Substitutions in a minibinder against CheW

The starting design is a helical, 72-residue minibinder against the purine-binding chemotaxis protein CheW from a Clostridia bacterium.

Target sequence: MLKLIEVAKGGLFMVEYQFIVFSLNAEEFGLPVGTVREIVQPQKIVKLPQSSELIEGVISLRKEVIPVIDLKKRFYGITTENLETNRIIIVGLDGWLVGILVDDVSEVVSLQAKNIASLPPFVQQVVTGCGLQGIGKLKERIVILLDLAQAFSGAEKNLLQEVVN

Starting design: MKEELRKIFDEIFEEVDKEEFLEKLGVTEEDFERFLSGDFDENTNPDAVLRMLLFLFKFNPDEFLEILKENQ

Predicted structure:
Amino acid sequence: MLKLIEVAKGGLFMVEYQFIVFSLNAEEFGLPVGTVREIVQPQKIVKLPQSSELIEGVISLRKEVIPVIDLKKRFYGITTENLETNRIIIVGLDGWLVGILVDDVSEVVSLQAKNIASLPPFVQQVVTGCGLQGIGKLKERIVILLDLAQAFSGAEKNLLQEVVN
Amino acid sequence: MKEELRKIFDEIFEEVDKEEFLEKLGVTEEDFERFLSGDFDENTNPDAVLRMLLFLFKFNPDEFLEILKENQ
Repeated sequence: MLKLIEVAKGGLFMVEYQFIVFSLNAEEFGLPVGTVREIVQPQKIVKLPQSSELIEGVISLRKEVIPVIDLKKRFYGITTENLETNRIIIVGLDGWLVGILVDDVSEVVSLQAKNIASLPPFVQQVVTGCGLQGIGKLKERIVILLDLAQAFSGAEKNLLQEVVN
Repeated sequence: MKEELRKIFDEIFEEVDKEEFLEKLGVTEEDFERFLSGDFDENTNPDAVLRMLLFLFKFNPDEFLEILKENQ
């Protein structure tokens, strides 16, 4: 998906980028459709001893163990406690899978590059490591665009891999 | 961007207690002042910056987007 944004900067006409829209704390966020493997219904997340605050736990999906993270805790400092209405978005990140616990998943939207606002470089450099890549503007809505491949430090990636091994 | 953001928060703090606001946002006063000054370095707390941005997009998205365009 990020490759499509770069291609649009290369002068392709009428290129649209598609994002799956989900909510955290009543705010709308977007993930590139190409990174999403599937969206699963709520299921029991198995907590792990001595897991970090980043990792909610793990789920088992078709014999794969997938770590689940709580972005609401990271972004807002809010602990997620009600899982019945939530969804888990399974995201592929450079050869590994992670589940994202979200409040709701609503739709797929298409945005042209002109509807995606970048942050000033001095701000962007600070928040890229949190996964924030840009802001999509629809008619009456703001969708915060994420690149989760950028959201994890090397240490956090190692921790996520250790949890599934 | 600094003067424009400070005006926004000055208006908010006329109606809302600053200490209570920052506590609910999960941002220390030091992190808040660093965000308003725009002096970002290796000591800047990225979570605080993110939380401030998320608040501003929710509070007044059109004004904040306009501020961002003027300061790119």

All structures here are computed, and every effect on binding is predicted from them rather than measured.

The binder's fourth helix lays Val49, Leu50, Leu53, Leu54 and Phe57 across a hydrophobic target surface that includes Phe29, Phe75, Val123, Val127 and Ile135. Its fifth helix reaches target Leu119, Pro120, Lys137 and Ile142, while binder loop residues Met1 and Phe40 meet target Phe122. Each round makes a substitution in the working design, the best binder so far.

1. Arginine 51 to leucine. The arginine, in helix 4, rests against target Phe75. The substitution is predicted to be very damaging and is dropped. The variant cannot be placed reliably on the target, so there are no contacts to explain the loss.

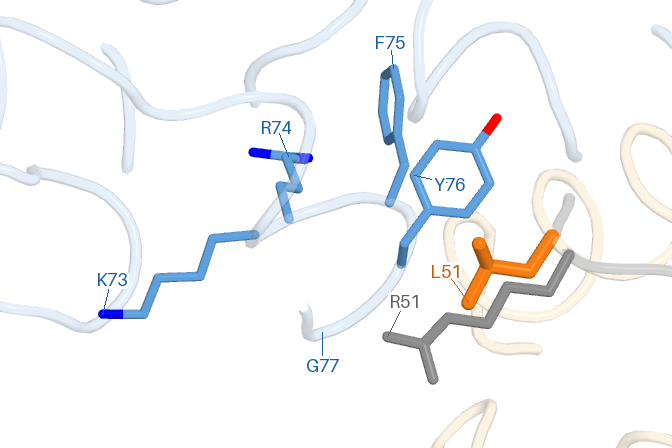
Arginine 51 to leucine near target Lys73, Phe75 and Tyr76, with the old side chain gray, the new one orange and target residues blue. In every panel, a dashed line is a polar contact in that particular model; the discussion ignores those that don't recur across predictions.

2. Glutamine 72 to tyrosine. The binder's last residue only grazes target Pro120 and Pro121. Predicted affinity is essentially unchanged, and glutamine stays. The tyrosine lies against target Pro120 and Val123, and binder Pro46 and Phe57 gain contacts, but binder Met1 leaves target Phe122. These changes may offset one another.

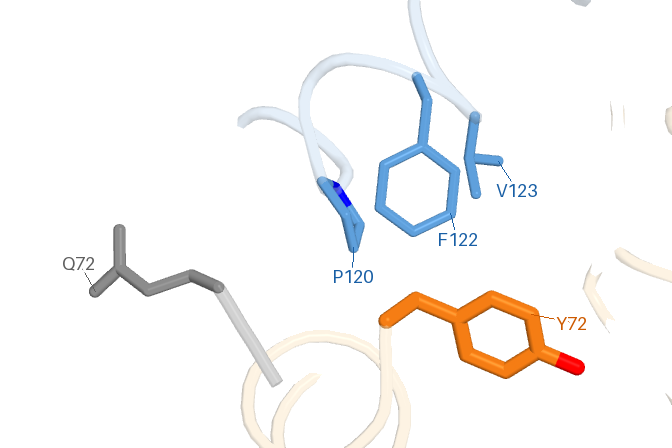
Glutamine 72 to tyrosine near target Pro120, Phe122 and Val123, with the old binder overlaid on the new pose.

3. Proline 61 to leucine. This proline in helix 5 touches target Ile142. The variant is predicted to bind worse and is set aside. Its placement is too uncertain to interpret, though proline's rigid ring may help shape this end of the helix.

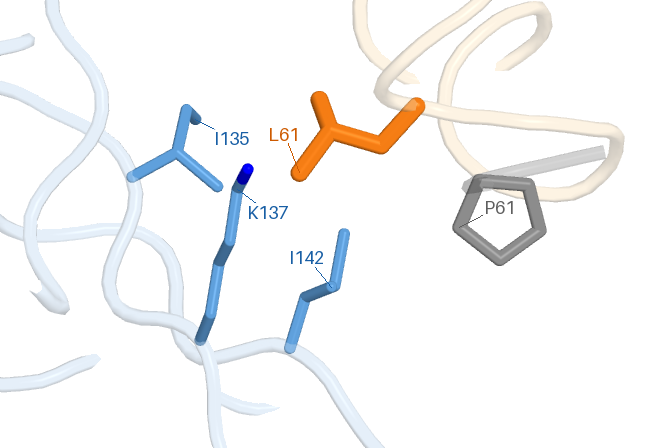
Proline 61 to leucine beside target Ile135, Lys137 and Ile142.

4. Valine 49 to phenylalanine. From helix 4, the valine meets target Val126 and Val127. The change is expected to hurt, so valine remains. The ring keeps both partners and adds target Val123, but binder Phe40 loses that same residue and binder Leu53 loses target Val127. The extra bulk probably displaces its neighbours.

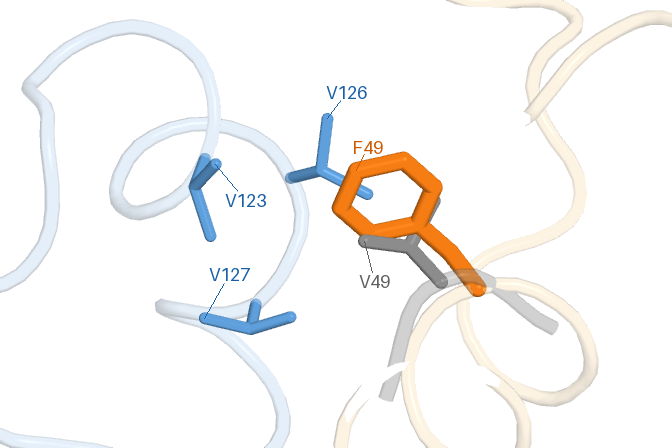
Valine 49 to phenylalanine with target Val123, Val126 and Val127.

5. Leucine 50 to valine. The leucine, also in helix 4, sits against target Phe75, Cys130 and Leu132. Predicted affinity increases, and Val50 enters the working design. In this model it keeps target Phe75 and Cys130 and trades Leu132 for Val127, which binder Leu53 releases. A shorter hydrophobic side chain may fit this spot more comfortably.

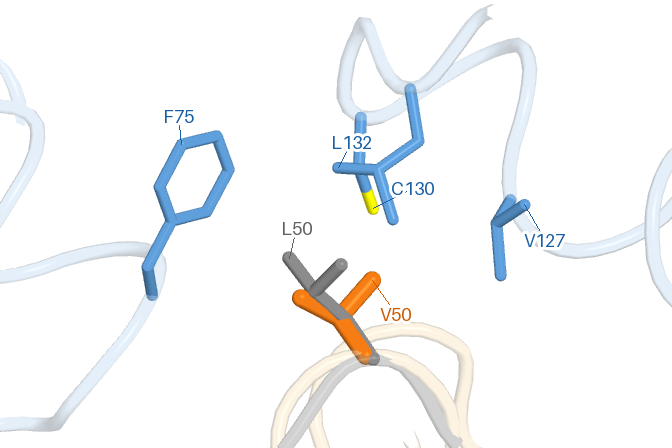
Leucine 50 to valine among target Phe75, Val127, Cys130 and Leu132.

6. Glutamine 72 to asparagine. In the updated working design, the glutamine hydrogen-bonds to the backbone of target Ser118. Asparagine is predicted to be damaging and is not kept. It loses the bond and only brushes target Pro120 and Pro121, plausibly because its side chain is one carbon shorter.

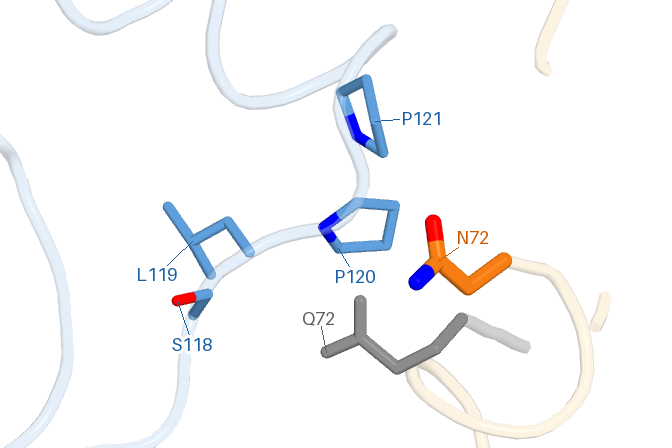
Glutamine 72 to asparagine alongside target Ser118 through Pro121.

7. Methionine 1 to tryptophan. The binder's first residue leans on target Phe122. This variant is predicted to bind far better, and Trp1 is carried forward with Val50. The indole covers both Phe122 and Val123 of the target, suggesting that a broad, rigid ring buries this hydrophobic patch better than flexible methionine does.

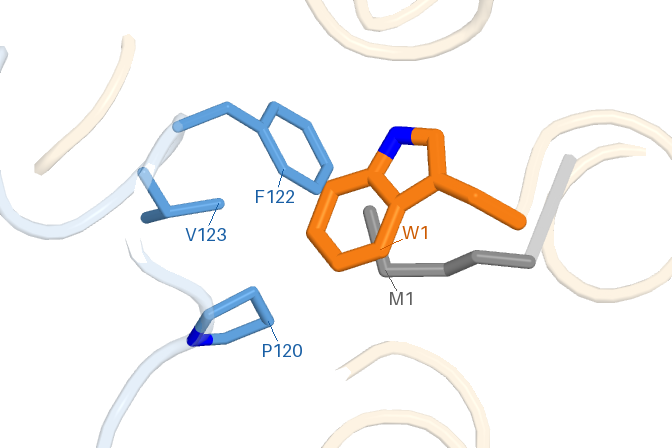
Methionine 1 to tryptophan near target Pro120, Phe122 and Val123.

8. Lysine 2 to glutamate. The lysine, in helix 1, has no lasting contact with the target. The charge reversal is predicted to be tolerated, without benefit, and is not adopted. Glutamate also finds no partner, which likely explains the indifference, although binder Phe57 picks up target Ile144.

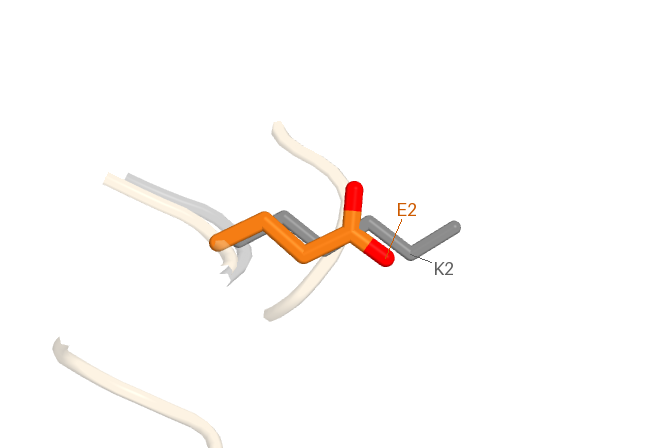
Lysine 2 to glutamate, with no target residue near enough to draw.

9. Arginine 34 to lysine. This helix 3 position lies away from the interface. Predicted affinity holds about level, and arginine stays. Lysine preserves the charge and remains clear of the target. A new contact between binder Pro46 and target Val126 brings no evident gain.

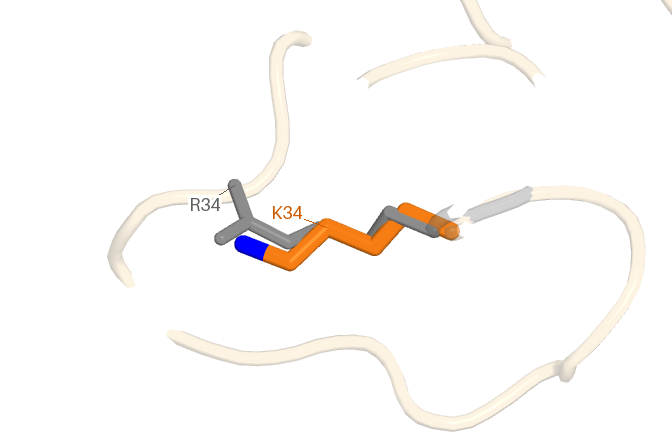
Arginine 34 to lysine, with no target residue within drawing range.

10. Aspartate 47 to glutamate. The aspartate in helix 4 skims target Arg74 and Cys130. The substitution is expected neither to help nor to hurt, and the working design stands. The longer side chain lies against target Arg74, and binder Pro46 again meets target Val126. No salt bridge appears despite the opposite charges, perhaps explaining why the added reach matters little.

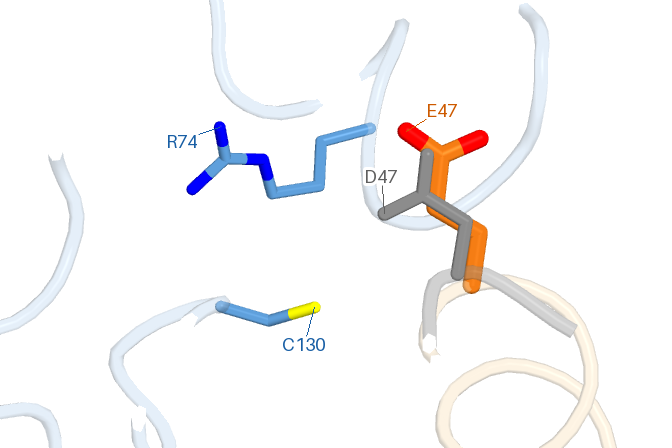
Aspartate 47 to glutamate beside target Arg74 and Cys130.

11. Glutamate 4 to aspartate. The glutamate in helix 1 has no consistent target partner. Predicted binding is much the same, so glutamate is retained. Aspartate does not engage the target either, and the length of an acid here seems unimportant.

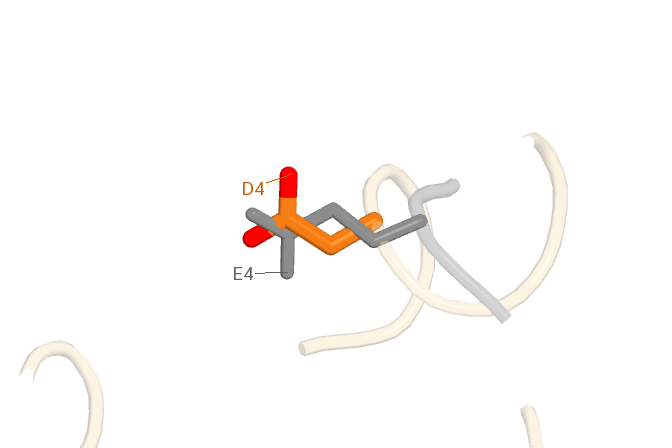
Glutamate 4 to aspartate, with no target residue close enough to show.

12. Leucine 53 to isoleucine. This helix 4 leucine contacts target Val123. The swap is predicted to be tolerated but no better, and leucine stays. Isoleucine meets target Leu132 instead, while binder Pro46 gains target Val126. One hydrophobic contact apparently stands in for another.

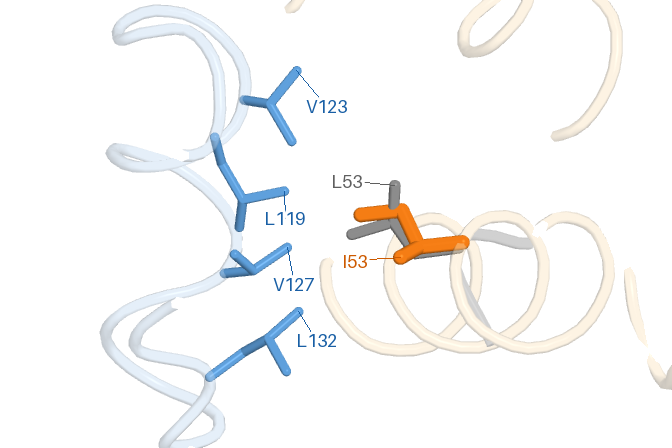
Leucine 53 to isoleucine among target Leu119, Val123, Val127 and Leu132.

13. Arginine 51 to threonine. The arginine now donates a hydrogen bond to the backbone of target Lys73. Predicted affinity decreases, and the substitution is discarded. Threonine makes no stable contact, and the surrounding packing shifts: despite some gains elsewhere, binder Val50, Leu54 and Phe57 lose target Phe75, Ile144 and Ile142, respectively. Together with round 1, this suggests that the position needs both length and a polar tip, a combination neither leucine nor threonine offers.

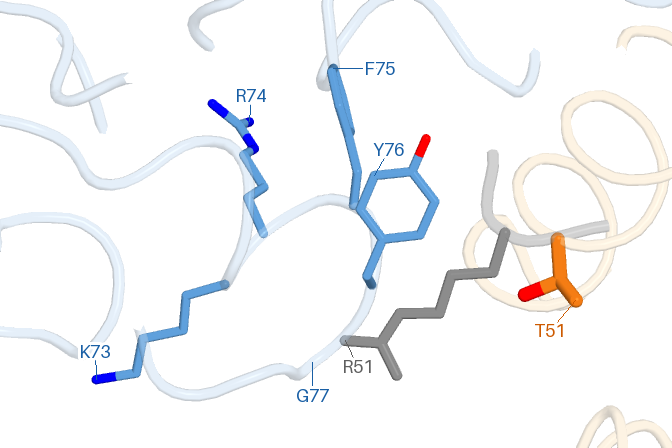
Arginine 51 to threonine alongside target Lys73 through Gly77.

14. Leucine 54 to tyrosine. The leucine, in helix 4, nestles among target Phe29, Phe75, Tyr76 and Ile144. The change is expected to hurt badly and is rejected. Tyrosine keeps target Ile144 and hydrogen-bonds to target Glu27 and the Glu28 backbone, but leaves the aromatic cluster. Binder Val50 and Leu65 also lose their current contacts with target Leu132 and Ile135, respectively. The new polar bonds, including a salt bridge from binder Asp62 to target Lys137, apparently cannot repay the lost hydrophobic packing.

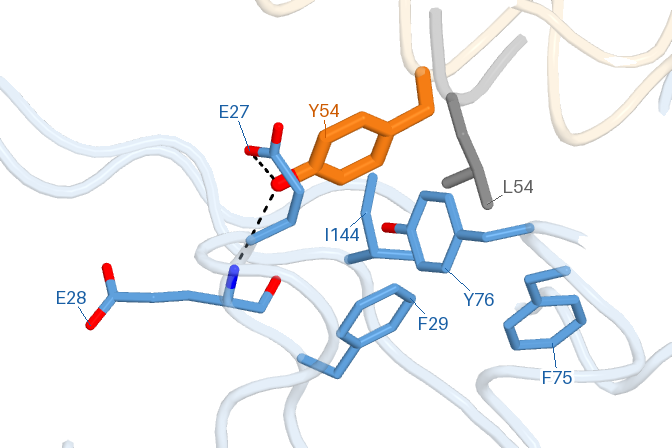
Leucine 54 to tyrosine with target Glu27, Glu28, Phe29, Phe75, Tyr76 and Ile144.

15. Leucine 68 to isoleucine. From helix 5, the leucine rests on target Leu119 and Pro120. The variant is predicted to bind about equally well and is not carried forward. Isoleucine keeps the same partners, so this patch seems to accept either branching pattern.

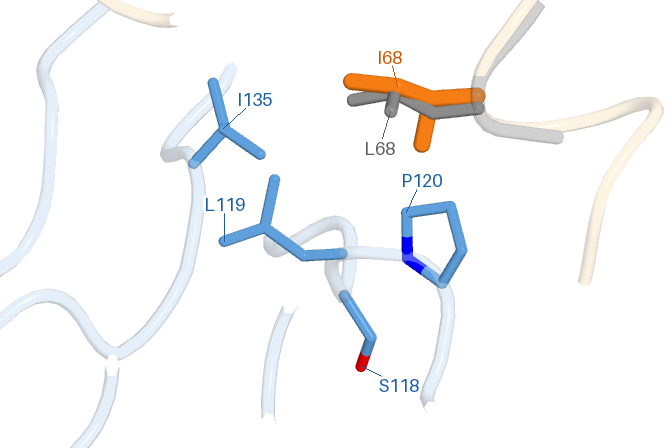
Leucine 68 to isoleucine near target Ser118, Leu119, Pro120 and Ile135.

16. Asparagine 71 to glutamate. The asparagine, late in helix 5, makes only glancing contact with target Pro120 and Phe122. Predicted affinity decreases sharply, and asparagine remains. Glutamate presses against target Pro120, binder Leu68 loses target Leu119, and binder Lys69 comes close to target Lys137. An acid against a nonpolar surface and repulsion between the lysines may both contribute.

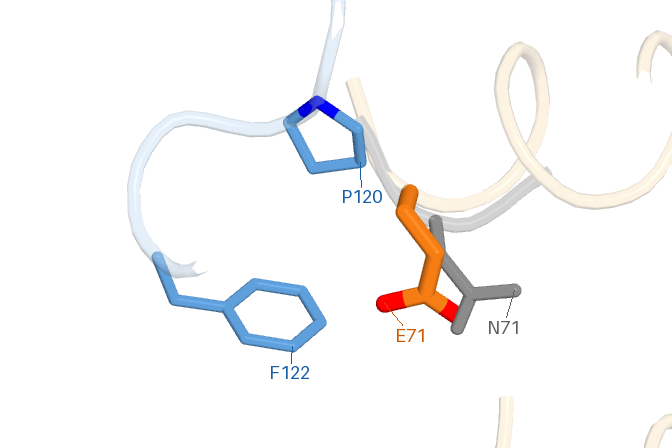
Asparagine 71 to glutamate beside target Pro120 and Phe122.

The best design overall combines leucine 50 to valine with methionine 1 to tryptophan. It is predicted to bind far better than the starting design, and its interface is modelled with confidence.

Final design: WKEELRKIFDEIFEEVDKEEFLEKLGVTEEDFERFLSGDFDENTNPDAVVRMLLFLFKFNPDEFLEILKENQ

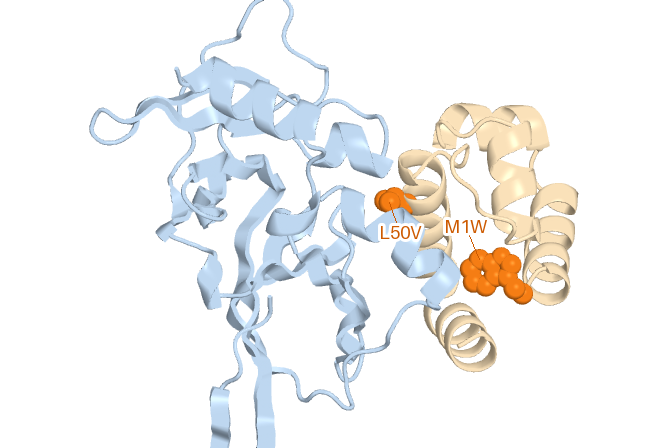
The whole final complex, with the target pale blue, the binder pale orange and the substituted side chains, Trp1 and Val50, as orange spheres.

Against this face of CheW, the predictions favor hydrophobic side chains matched to the space available. In binder helix 4, they favor compact valines at 49 and 50, leucine or isoleucine at 53, and leucine at 54 for the target's Phe29, Phe75 and Tyr76 cluster. A large aromatic residue suits position 1, joining binder Phe40 over target Phe122 and Val123. Binder Phe57, Pro61 and Leu65 cover the patch around target Ile135 and Ile142, though of these only Pro61 is tested. Position 68 accepts leucine or isoleucine.

The favored polar residues are long enough to reach the target backbone: binder Arg51 to target Lys73, and binder Gln72 to target Ser118, although tyrosine at 72 does about as well in the starting design, apparently through packing. The predictions argue against phenylalanine at 49, tyrosine at 54, leucine or threonine at 51, leucine at 61, glutamate at 71 and asparagine at 72. The substitutions tried away from the interface make little predicted difference, and a new contact appears to be a poor trade when it disrupts the hydrophobic packing around it.